Nanobody replacements against a PRC-barrel domain-containing protein

A phenylalanine on one strand of the target, a PRC-barrel domain-containing protein, meets two loops of the starting nanobody at once, CDR1 and CDR3. All structures and changes in binding described here are computed, and none has been checked by experiment.

Target sequence: MESSFGKEMLGRIVQDRKGKEVGTLVDFVIDISNGEISDLVIAFGNNLDVSRVSYPSKDGNVFIPSTDVSSFGQVILLKI

Starting nanobody: QVQLVESGGGVVQPGRSLRLSCAASGFTSSIIIMGWYRQAPGKQRELVARIFTEDGGTNYADSVKGRFTISRDNSKNTMYLQMNSLKPEDTAVYYCAAIARELSGRLYLYWGQGTQVTVSS

In silico complex, binder last:
Amino acid sequence: MESSFGKEMLGRIVQDRKGKEVGTLVDFVIDISNGEISDLVIAFGNNLDVSRVSYPSKDGNVFIPSTDVSSFGQVILLKI
Amino acid sequence: QVQLVESGGGVVQPGRSLRLSCAASGFTSSIIIMGWYRQAPGKQRELVARIFTEDGGTNYADSVKGRFTISRDNSKNTMYLQMNSLKPEDTAVYYCAAIARELSGRLYLYWGQGTQVTVSS
């Protein structure tokens, strides 16, 4: 349920399609039964506008479906 | 058909070194992250080190910083863990892991079978 893939060490900046920072990748949500990663866990800190994202949020994190990620470079880019 | 195969484990004395290898095969999709995890008896599996394949960026658990180095040979699709200054608390089964993006766009986590590392006098 709350198990993580090693959340404290991912650390990549996540940006929306327009290049605006959404937050920092801190973990993945993994279905233990089949290994599918359903969501990225994104910490949005004090300097992020949470109101501009429509994704679920909890305890300072937003949960973005893995299928909404465009690329995994130095910056993680979302399709939206 | 996707496989991750670890090698290089063994029994060594404290203060010695080991080098683990993880050979990845059968991936037709892009691997985006590879890593080493370990599990000691009676404990949960924990991250040791991780590497992003695009730029080679790495992360380490605090308990291994300065002693362990993760690296990857893109030409051989092989990941390594150089483990220096080994301590008895490093005793565990070490697992290779990879996150890959399948053609569907979905991400999947794959595990190897594990290799035993035992550090004891």

Numbering runs sequentially along each chain, with no antibody scheme. That phenylalanine is target Phe72. Elsewhere, the binder's CDR2 faces target Met9, Leu10 and Arg12, its framework touches target Phe5, and CDR3 forms backbone hydrogen bonds with target Gly35 and Ile37. Every replacement is made in the binder, on the best design so far, called the reference.

Trial 1 changes isoleucine 32 to arginine in CDR1 and underperforms the starting design in silico. Ile32 rests against target Phe72, while the variant cannot be placed with confidence. A charged side chain is probably a poor substitute in this nonpolar contact.

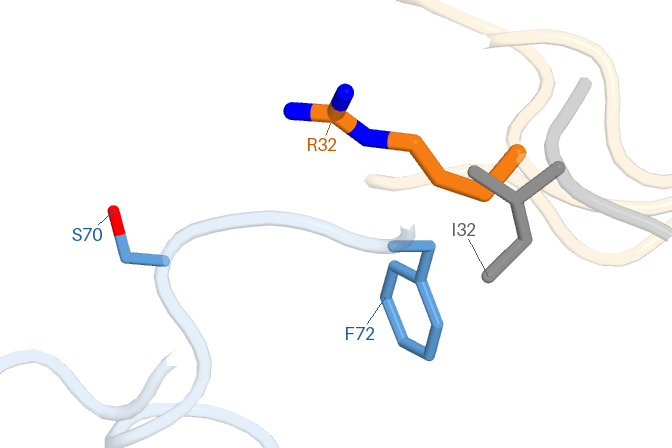
Isoleucine 32 to arginine near target Ser70 and Phe72, with the old side chain gray, the new one orange and target residues blue. Only one of the repeated predictions is pictured each time, with dashes for its possible hydrogen bonds; some don't hold up in repeat predictions, and the text doesn't count them.

Trial 2, phenylalanine 52 to isoleucine in CDR2, underperforms by a wide margin in silico. The original ring lies against target Arg12, and no reliable binding pose emerges without it. A branched aliphatic group may match arginine's flat guanidinium less well than a ring does.

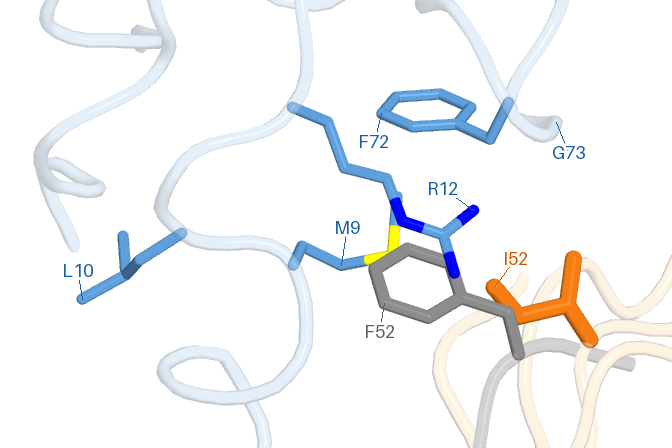
Phenylalanine 52 to isoleucine, with target Leu10, Arg12 and Phe72.

In trial 3, arginine 50 to leucine in CDR2 outperforms the reference in silico. Arg50 hydrogen bonds to the backbone of target Phe5 and touches target Leu10. Leucine trades these for contact with target Met9, and binder Arg101 gains contact with target Phe72. This largely nonpolar patch plausibly prefers a side chain that brings no charge to bury. Leu50 is carried forward.

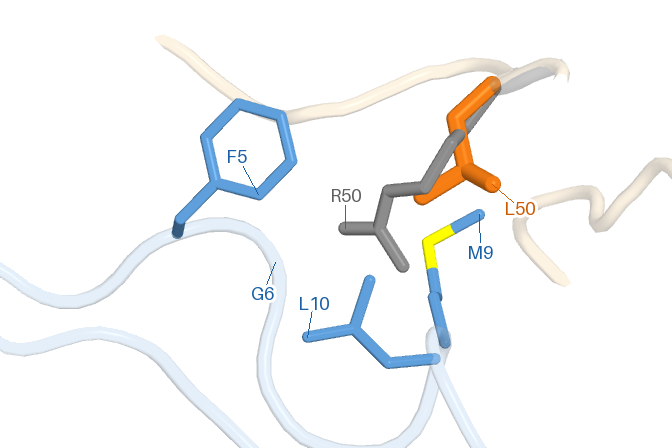
Arginine 50 to leucine beside target Phe5, Met9 and Leu10.

Trial 4 takes phenylalanine 52 to alanine and heavily underperforms in silico. Where the ring leans on target Arg12, the methyl group only grazes that residue and target Leu10. Binder Asn59 gains a hydrogen bond to the backbone of target Glu8, but binder Leu47 loses target Met9. Alanine seems too small to fill the space, and Phe52 stays.

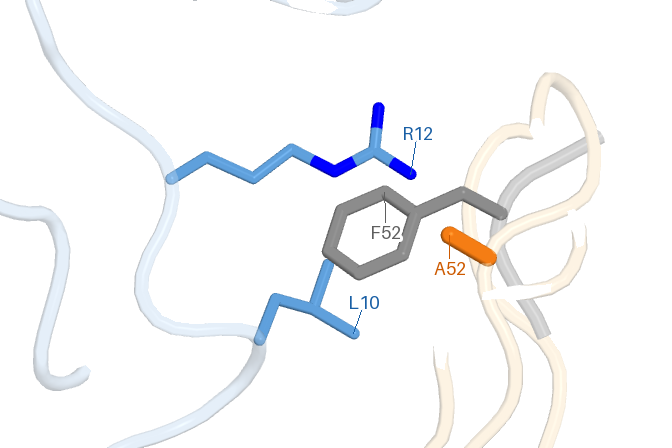
Phenylalanine 52 to alanine, with target Leu10 and Arg12.

Trial 5 pairs leucine 50 to phenylalanine with arginine 101 to leucine in CDR3, and the pair underperforms in silico. Phe50 reaches target Phe5 and Leu10 as well as Met9, though binder Leu109 loses target Phe5. Leu101 finds no lasting partner, whereas Arg101 touches target Phe72 and hydrogen bonds to the backbone of target Val69 and Ser70. The losses may outweigh the added packing, but neither replacement is tested alone.

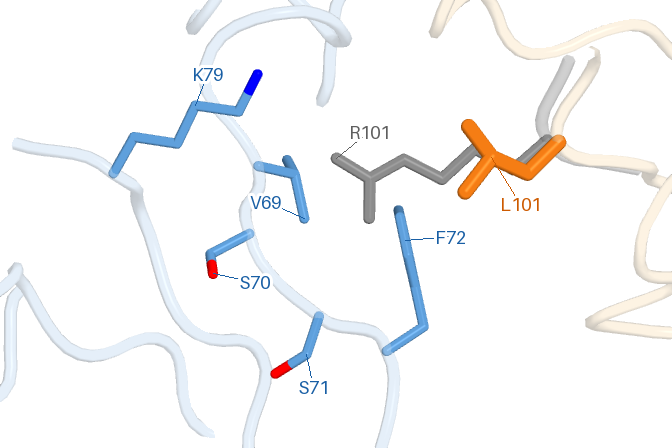
Arginine 101 to leucine near target Val69, Ser70, Phe72 and Lys79.

Trial 6 combines glutamate 54 to serine in CDR2 with tyrosine 108 to phenylalanine in CDR3, and it outperforms the reference in silico. Glu54 touches target Gly73 and bonds to its backbone; the shorter serine hydrogen bonds to target Arg12 instead. Residue 108 lies against target Glu36 with or without its hydroxyl. The serine's new bond may help, although the credit cannot be divided. Both replacements are kept.

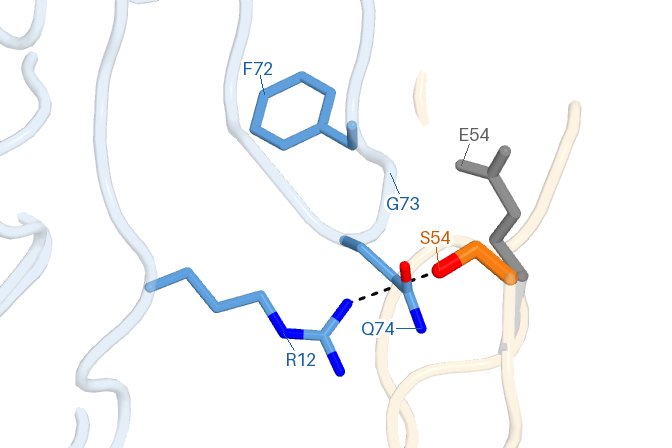
Glutamate 54 to serine, with target Arg12, Gly73 and Gln74.

Arginine 101 to valine, in trial 7, performs about level with the reference in silico. Valine keeps the contact with target Phe72 and gives up the bonds to the backbone of target Val69 and Ser70. It also removes a positive charge near target Lys79, so relief from repulsion may offset the lost bonds. The reference retains Arg101.

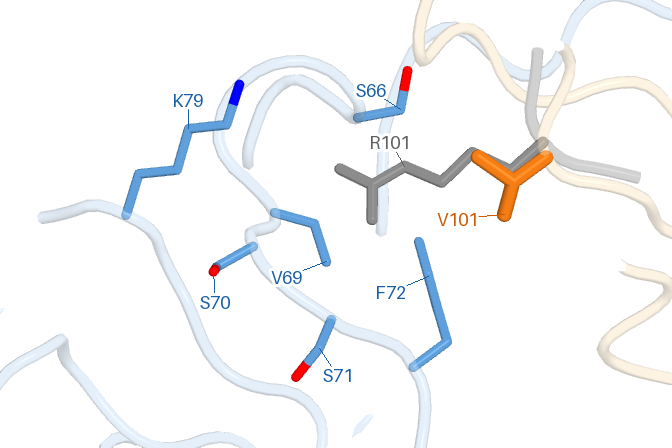
Arginine 101 to valine beside target Val69, Ser70, Phe72 and Lys79.

Trial 8 makes two replacements, asparagine 59 to glutamine in CDR2 and leucine 107 to serine in CDR3, and underperforms in silico. Gln59 still touches target Met9 but lacks asparagine's hydrogen bond to its backbone. Ser107 preserves backbone pairing and contact with target Ile37, yet falls short of target Ser66 and Phe72, which leucine reaches. Either the missing bond or the thinner packing could be responsible.

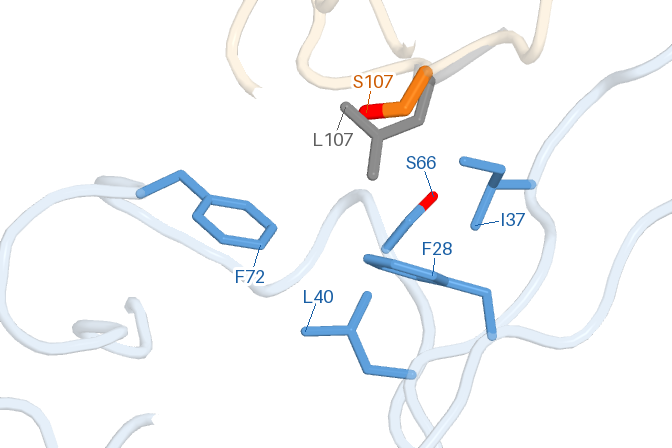
Leucine 107 to serine, with target Ile37, Ser66 and Phe72.

With leucine 50 to arginine and, in CDR3, arginine 106 to proline, trial 9 underperforms severely in silico. The reference has Leu50 against target Met9 and Arg106 in a salt bridge with target Glu36; the variant has no dependable pose. The first replacement undoes an earlier gain. Proline removes a charge and constrains the loop's backbone, which may add to the damage.

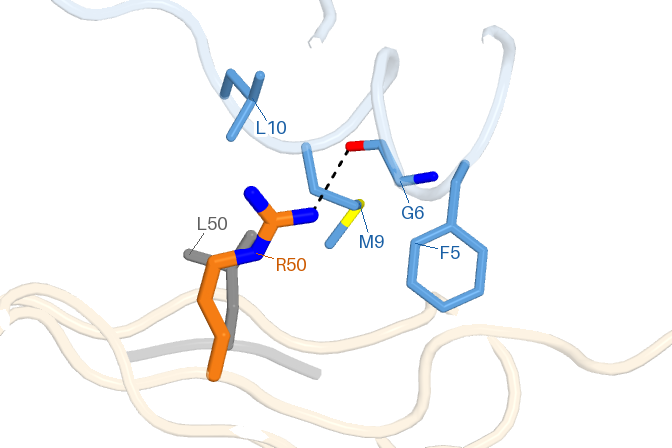
Leucine 50 to arginine near target Phe5, Met9 and Leu10.

Trial 10 changes phenylalanine 52 to tryptophan, which outperforms the reference in silico. Phenylalanine at this stage touches target Leu10 and Arg12. The larger indole holds both and extends to target Leu25 and Ile76. Taken with the isoleucine and alanine results, this suggests a preference for a broad aromatic face that spans the arginine and its nonpolar neighbors. Trp52 joins the reference.

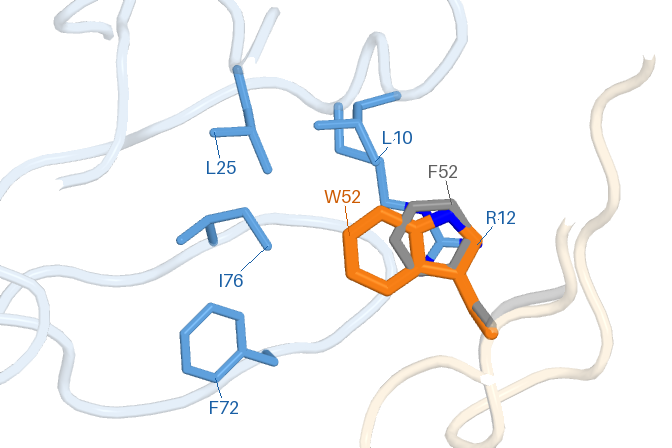
Phenylalanine 52 to tryptophan among target Leu10, Arg12, Leu25 and Ile76.

In trial 11, tryptophan 52 to phenylalanine together with leucine 109 to lysine in CDR3 underperforms in silico. The smaller ring lets go of target Leu25 and Ile76. Lys109 maintains the backbone bond with target Gly35 but loses leucine's contacts with target Phe5 and Ile30. Reversing trial 10 is already expected to cost something, so lysine's share is uncertain.

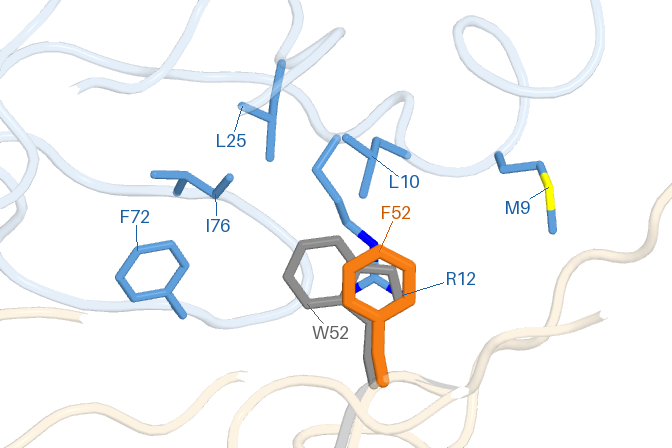
Tryptophan 52 to phenylalanine, with target Leu10, Arg12, Leu25 and Ile76.

Trial 12 joins isoleucine 32 to tryptophan with tryptophan 52 to lysine, and it greatly underperforms in silico. The original residues cover target Phe72 and the patch around target Arg12, respectively, and the variant yields no trustworthy placement. Lysine could repel that arginine, and tryptophan could crowd the phenylalanine, but both explanations are conjecture.

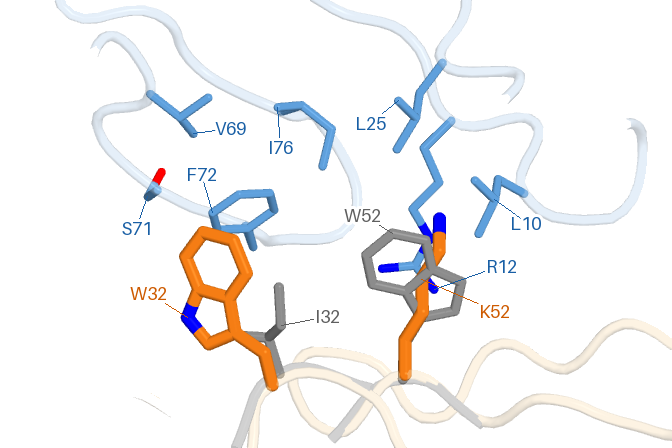
Tryptophan 52 to lysine and isoleucine 32 to tryptophan, laid onto the earlier design's pose, with target Leu10, Arg12 and Phe72.

Aspartate 55 to tyrosine in CDR2, trial 13, underperforms in silico. Aspartate forms a salt bridge with target Arg12 and a hydrogen bond with target Gln74. Tyrosine lies against both and against target Gly73, but makes neither polar interaction. Binder Trp52 also loses target Ile76, and binder Leu109 loses target Phe5. Charge pairing appears to be worth more here than added bulk.

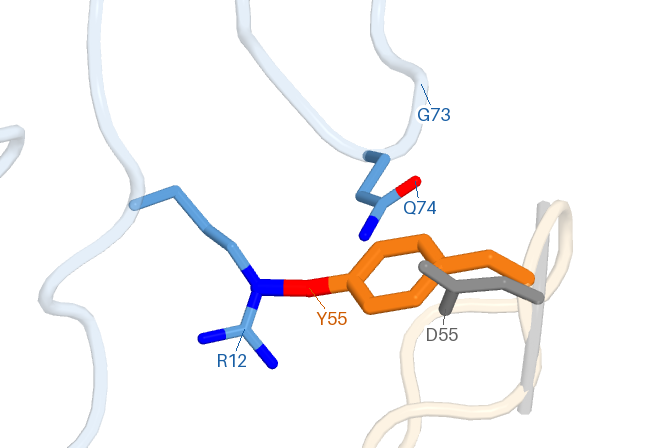
Aspartate 55 to tyrosine beside target Arg12, Gly73 and Gln74.

Trial 14 takes phenylalanine 108 to arginine and roughly ties the reference in silico. The ring's contact with target Glu36 gives way to a hydrogen bond to the backbone of target Asn34 and contact with target Gly35. No salt bridge appears, despite the nearby glutamate. The exchange looks even, and Phe108 stays.

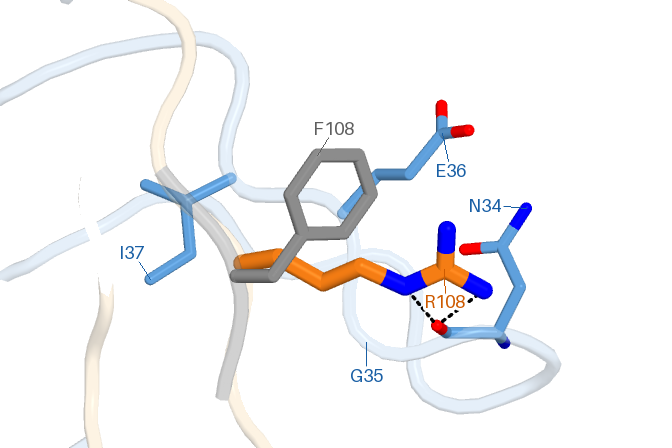
Phenylalanine 108 to arginine, with target Asn34, Gly35 and Glu36.

In trial 15, isoleucine 99 to valine in CDR3 outperforms the reference in silico. Valine, one carbon smaller, remains against target Phe5 and Ile37 but no longer reaches target Phe28. Binder Leu50 gains packing against target Phe5 as binder Tyr37 loses it, and binder Leu109 leaves target Ile30. The neighbors may settle more comfortably, but the contacts do not clearly explain the gain. Val99 is carried forward.

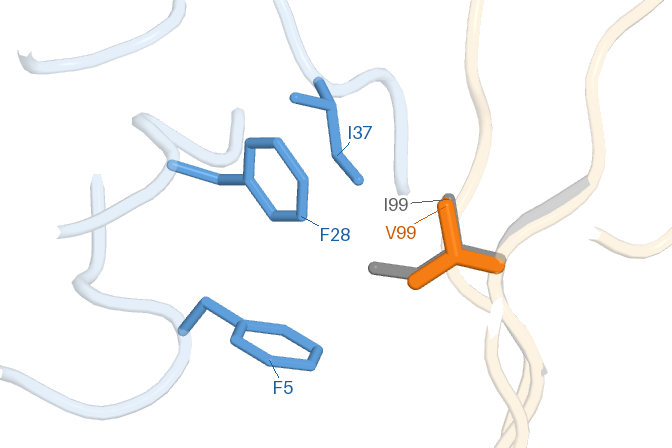
Isoleucine 99 to valine among target Phe5, Phe28 and Ile37.

Trial 16, arginine 106 to isoleucine, underperforms sharply in silico. The salt bridge with target Glu36 disappears, and isoleucine makes no persistent contact in its place. The binder shifts on the target, with its framework Leu47 losing target Phe5, Gly6 and Met9. This single replacement suggests that the charge pair helps position the whole nanobody, which is also consistent with trial 9.

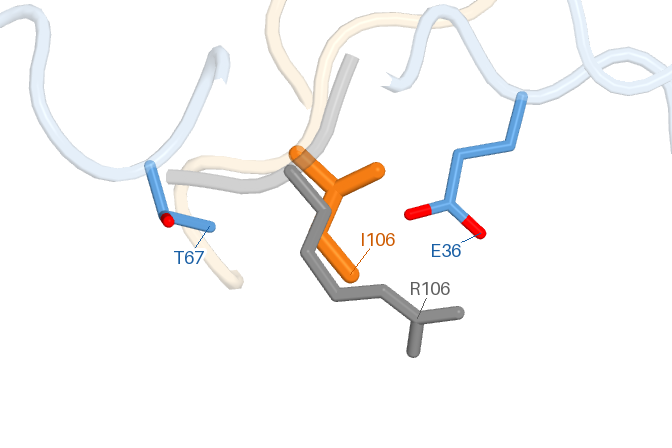
Arginine 106 to isoleucine near target Glu36 and Thr67.

Leucine 107 to valine leaves trial 17 about even with the reference in silico. Like leucine, valine pairs with the backbone of target Ile37 and touches target Ile37, Ser66 and Phe72. A somewhat smaller nonpolar side chain apparently covers this surface adequately. Leu107 is retained.

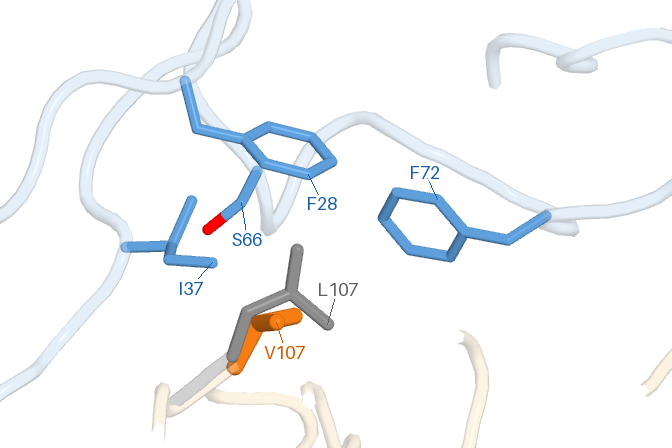
Leucine 107 to valine, with target Ile37, Ser66 and Phe72.

Trial 18 changes isoleucine 32 to leucine and underperforms in silico. Both isomers touch target Phe72, but with leucine, binder Arg101 loses that ring. Packing against target Phe5 also passes from binder Leu50 back to binder Tyr37. Since size and polarity hardly change, the shape of isoleucine probably matters.

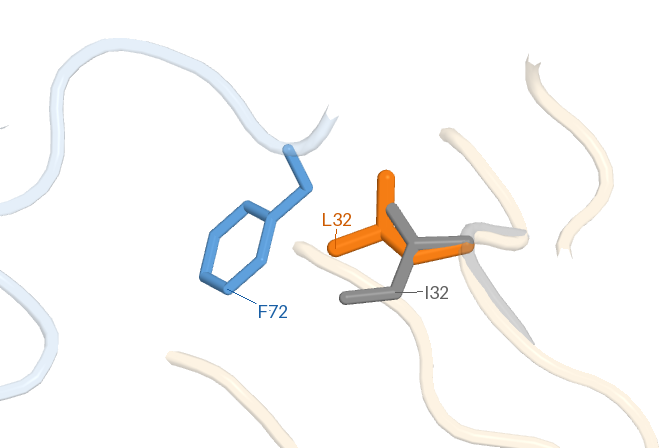
Isoleucine 32 to leucine beside target Phe72.

The best design overall is the reference from trial 15, which far outperforms the start in silico and has a confidently predicted interface. It carries arginine 50 to leucine, phenylalanine 52 to tryptophan, glutamate 54 to serine, isoleucine 99 to valine and tyrosine 108 to phenylalanine.

Final nanobody: QVQLVESGGGVVQPGRSLRLSCAASGFTSSIIIMGWYRQAPGKQRELVALIWTSDGGTNYADSVKGRFTISRDNSKNTMYLQMNSLKPEDTAVYYCAAVARELSGRLFLYWGQGTQVTVSS

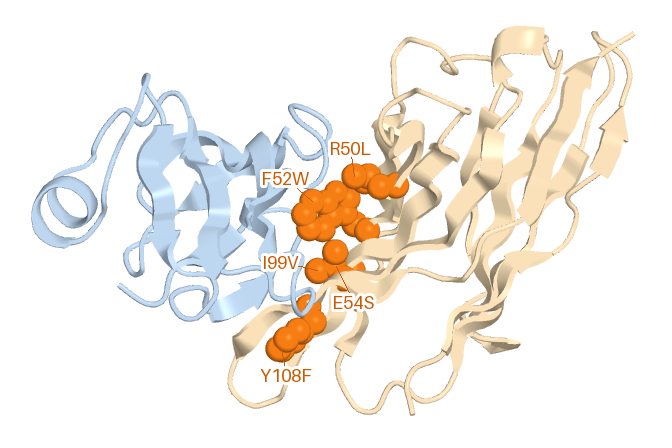
The whole final complex, with the target pale blue, the binder pale orange and side chains that differ from the start as orange spheres.

The predictions favor a binder that covers this target's nonpolar surface and pairs with its charges at Arg12 and Glu36. Around target Arg12, that means a large aromatic at binder position 52, preferably tryptophan, and aspartate at 55. Serine at 54 fits there too, although its gain comes only in company with Phe108. Opposite target Glu36, the preference is for arginine at binder position 106.

Around target Phe5, Met9 and Ile37, the favored binder residues are modest aliphatic ones: leucine at 50, valine at 99, and leucine or valine at 107. The backbones of binder residues 107 and 109 pair with target Ile37 and Gly35, and binder Ile32 suits target Phe72 best among the residues tried. There is some freedom at binder positions 101 and 108, which accept valine and arginine, respectively. The predictions argue against nonaromatic residues at 52, arginine at 32 or 50, leucine at 32, and giving up either salt bridge.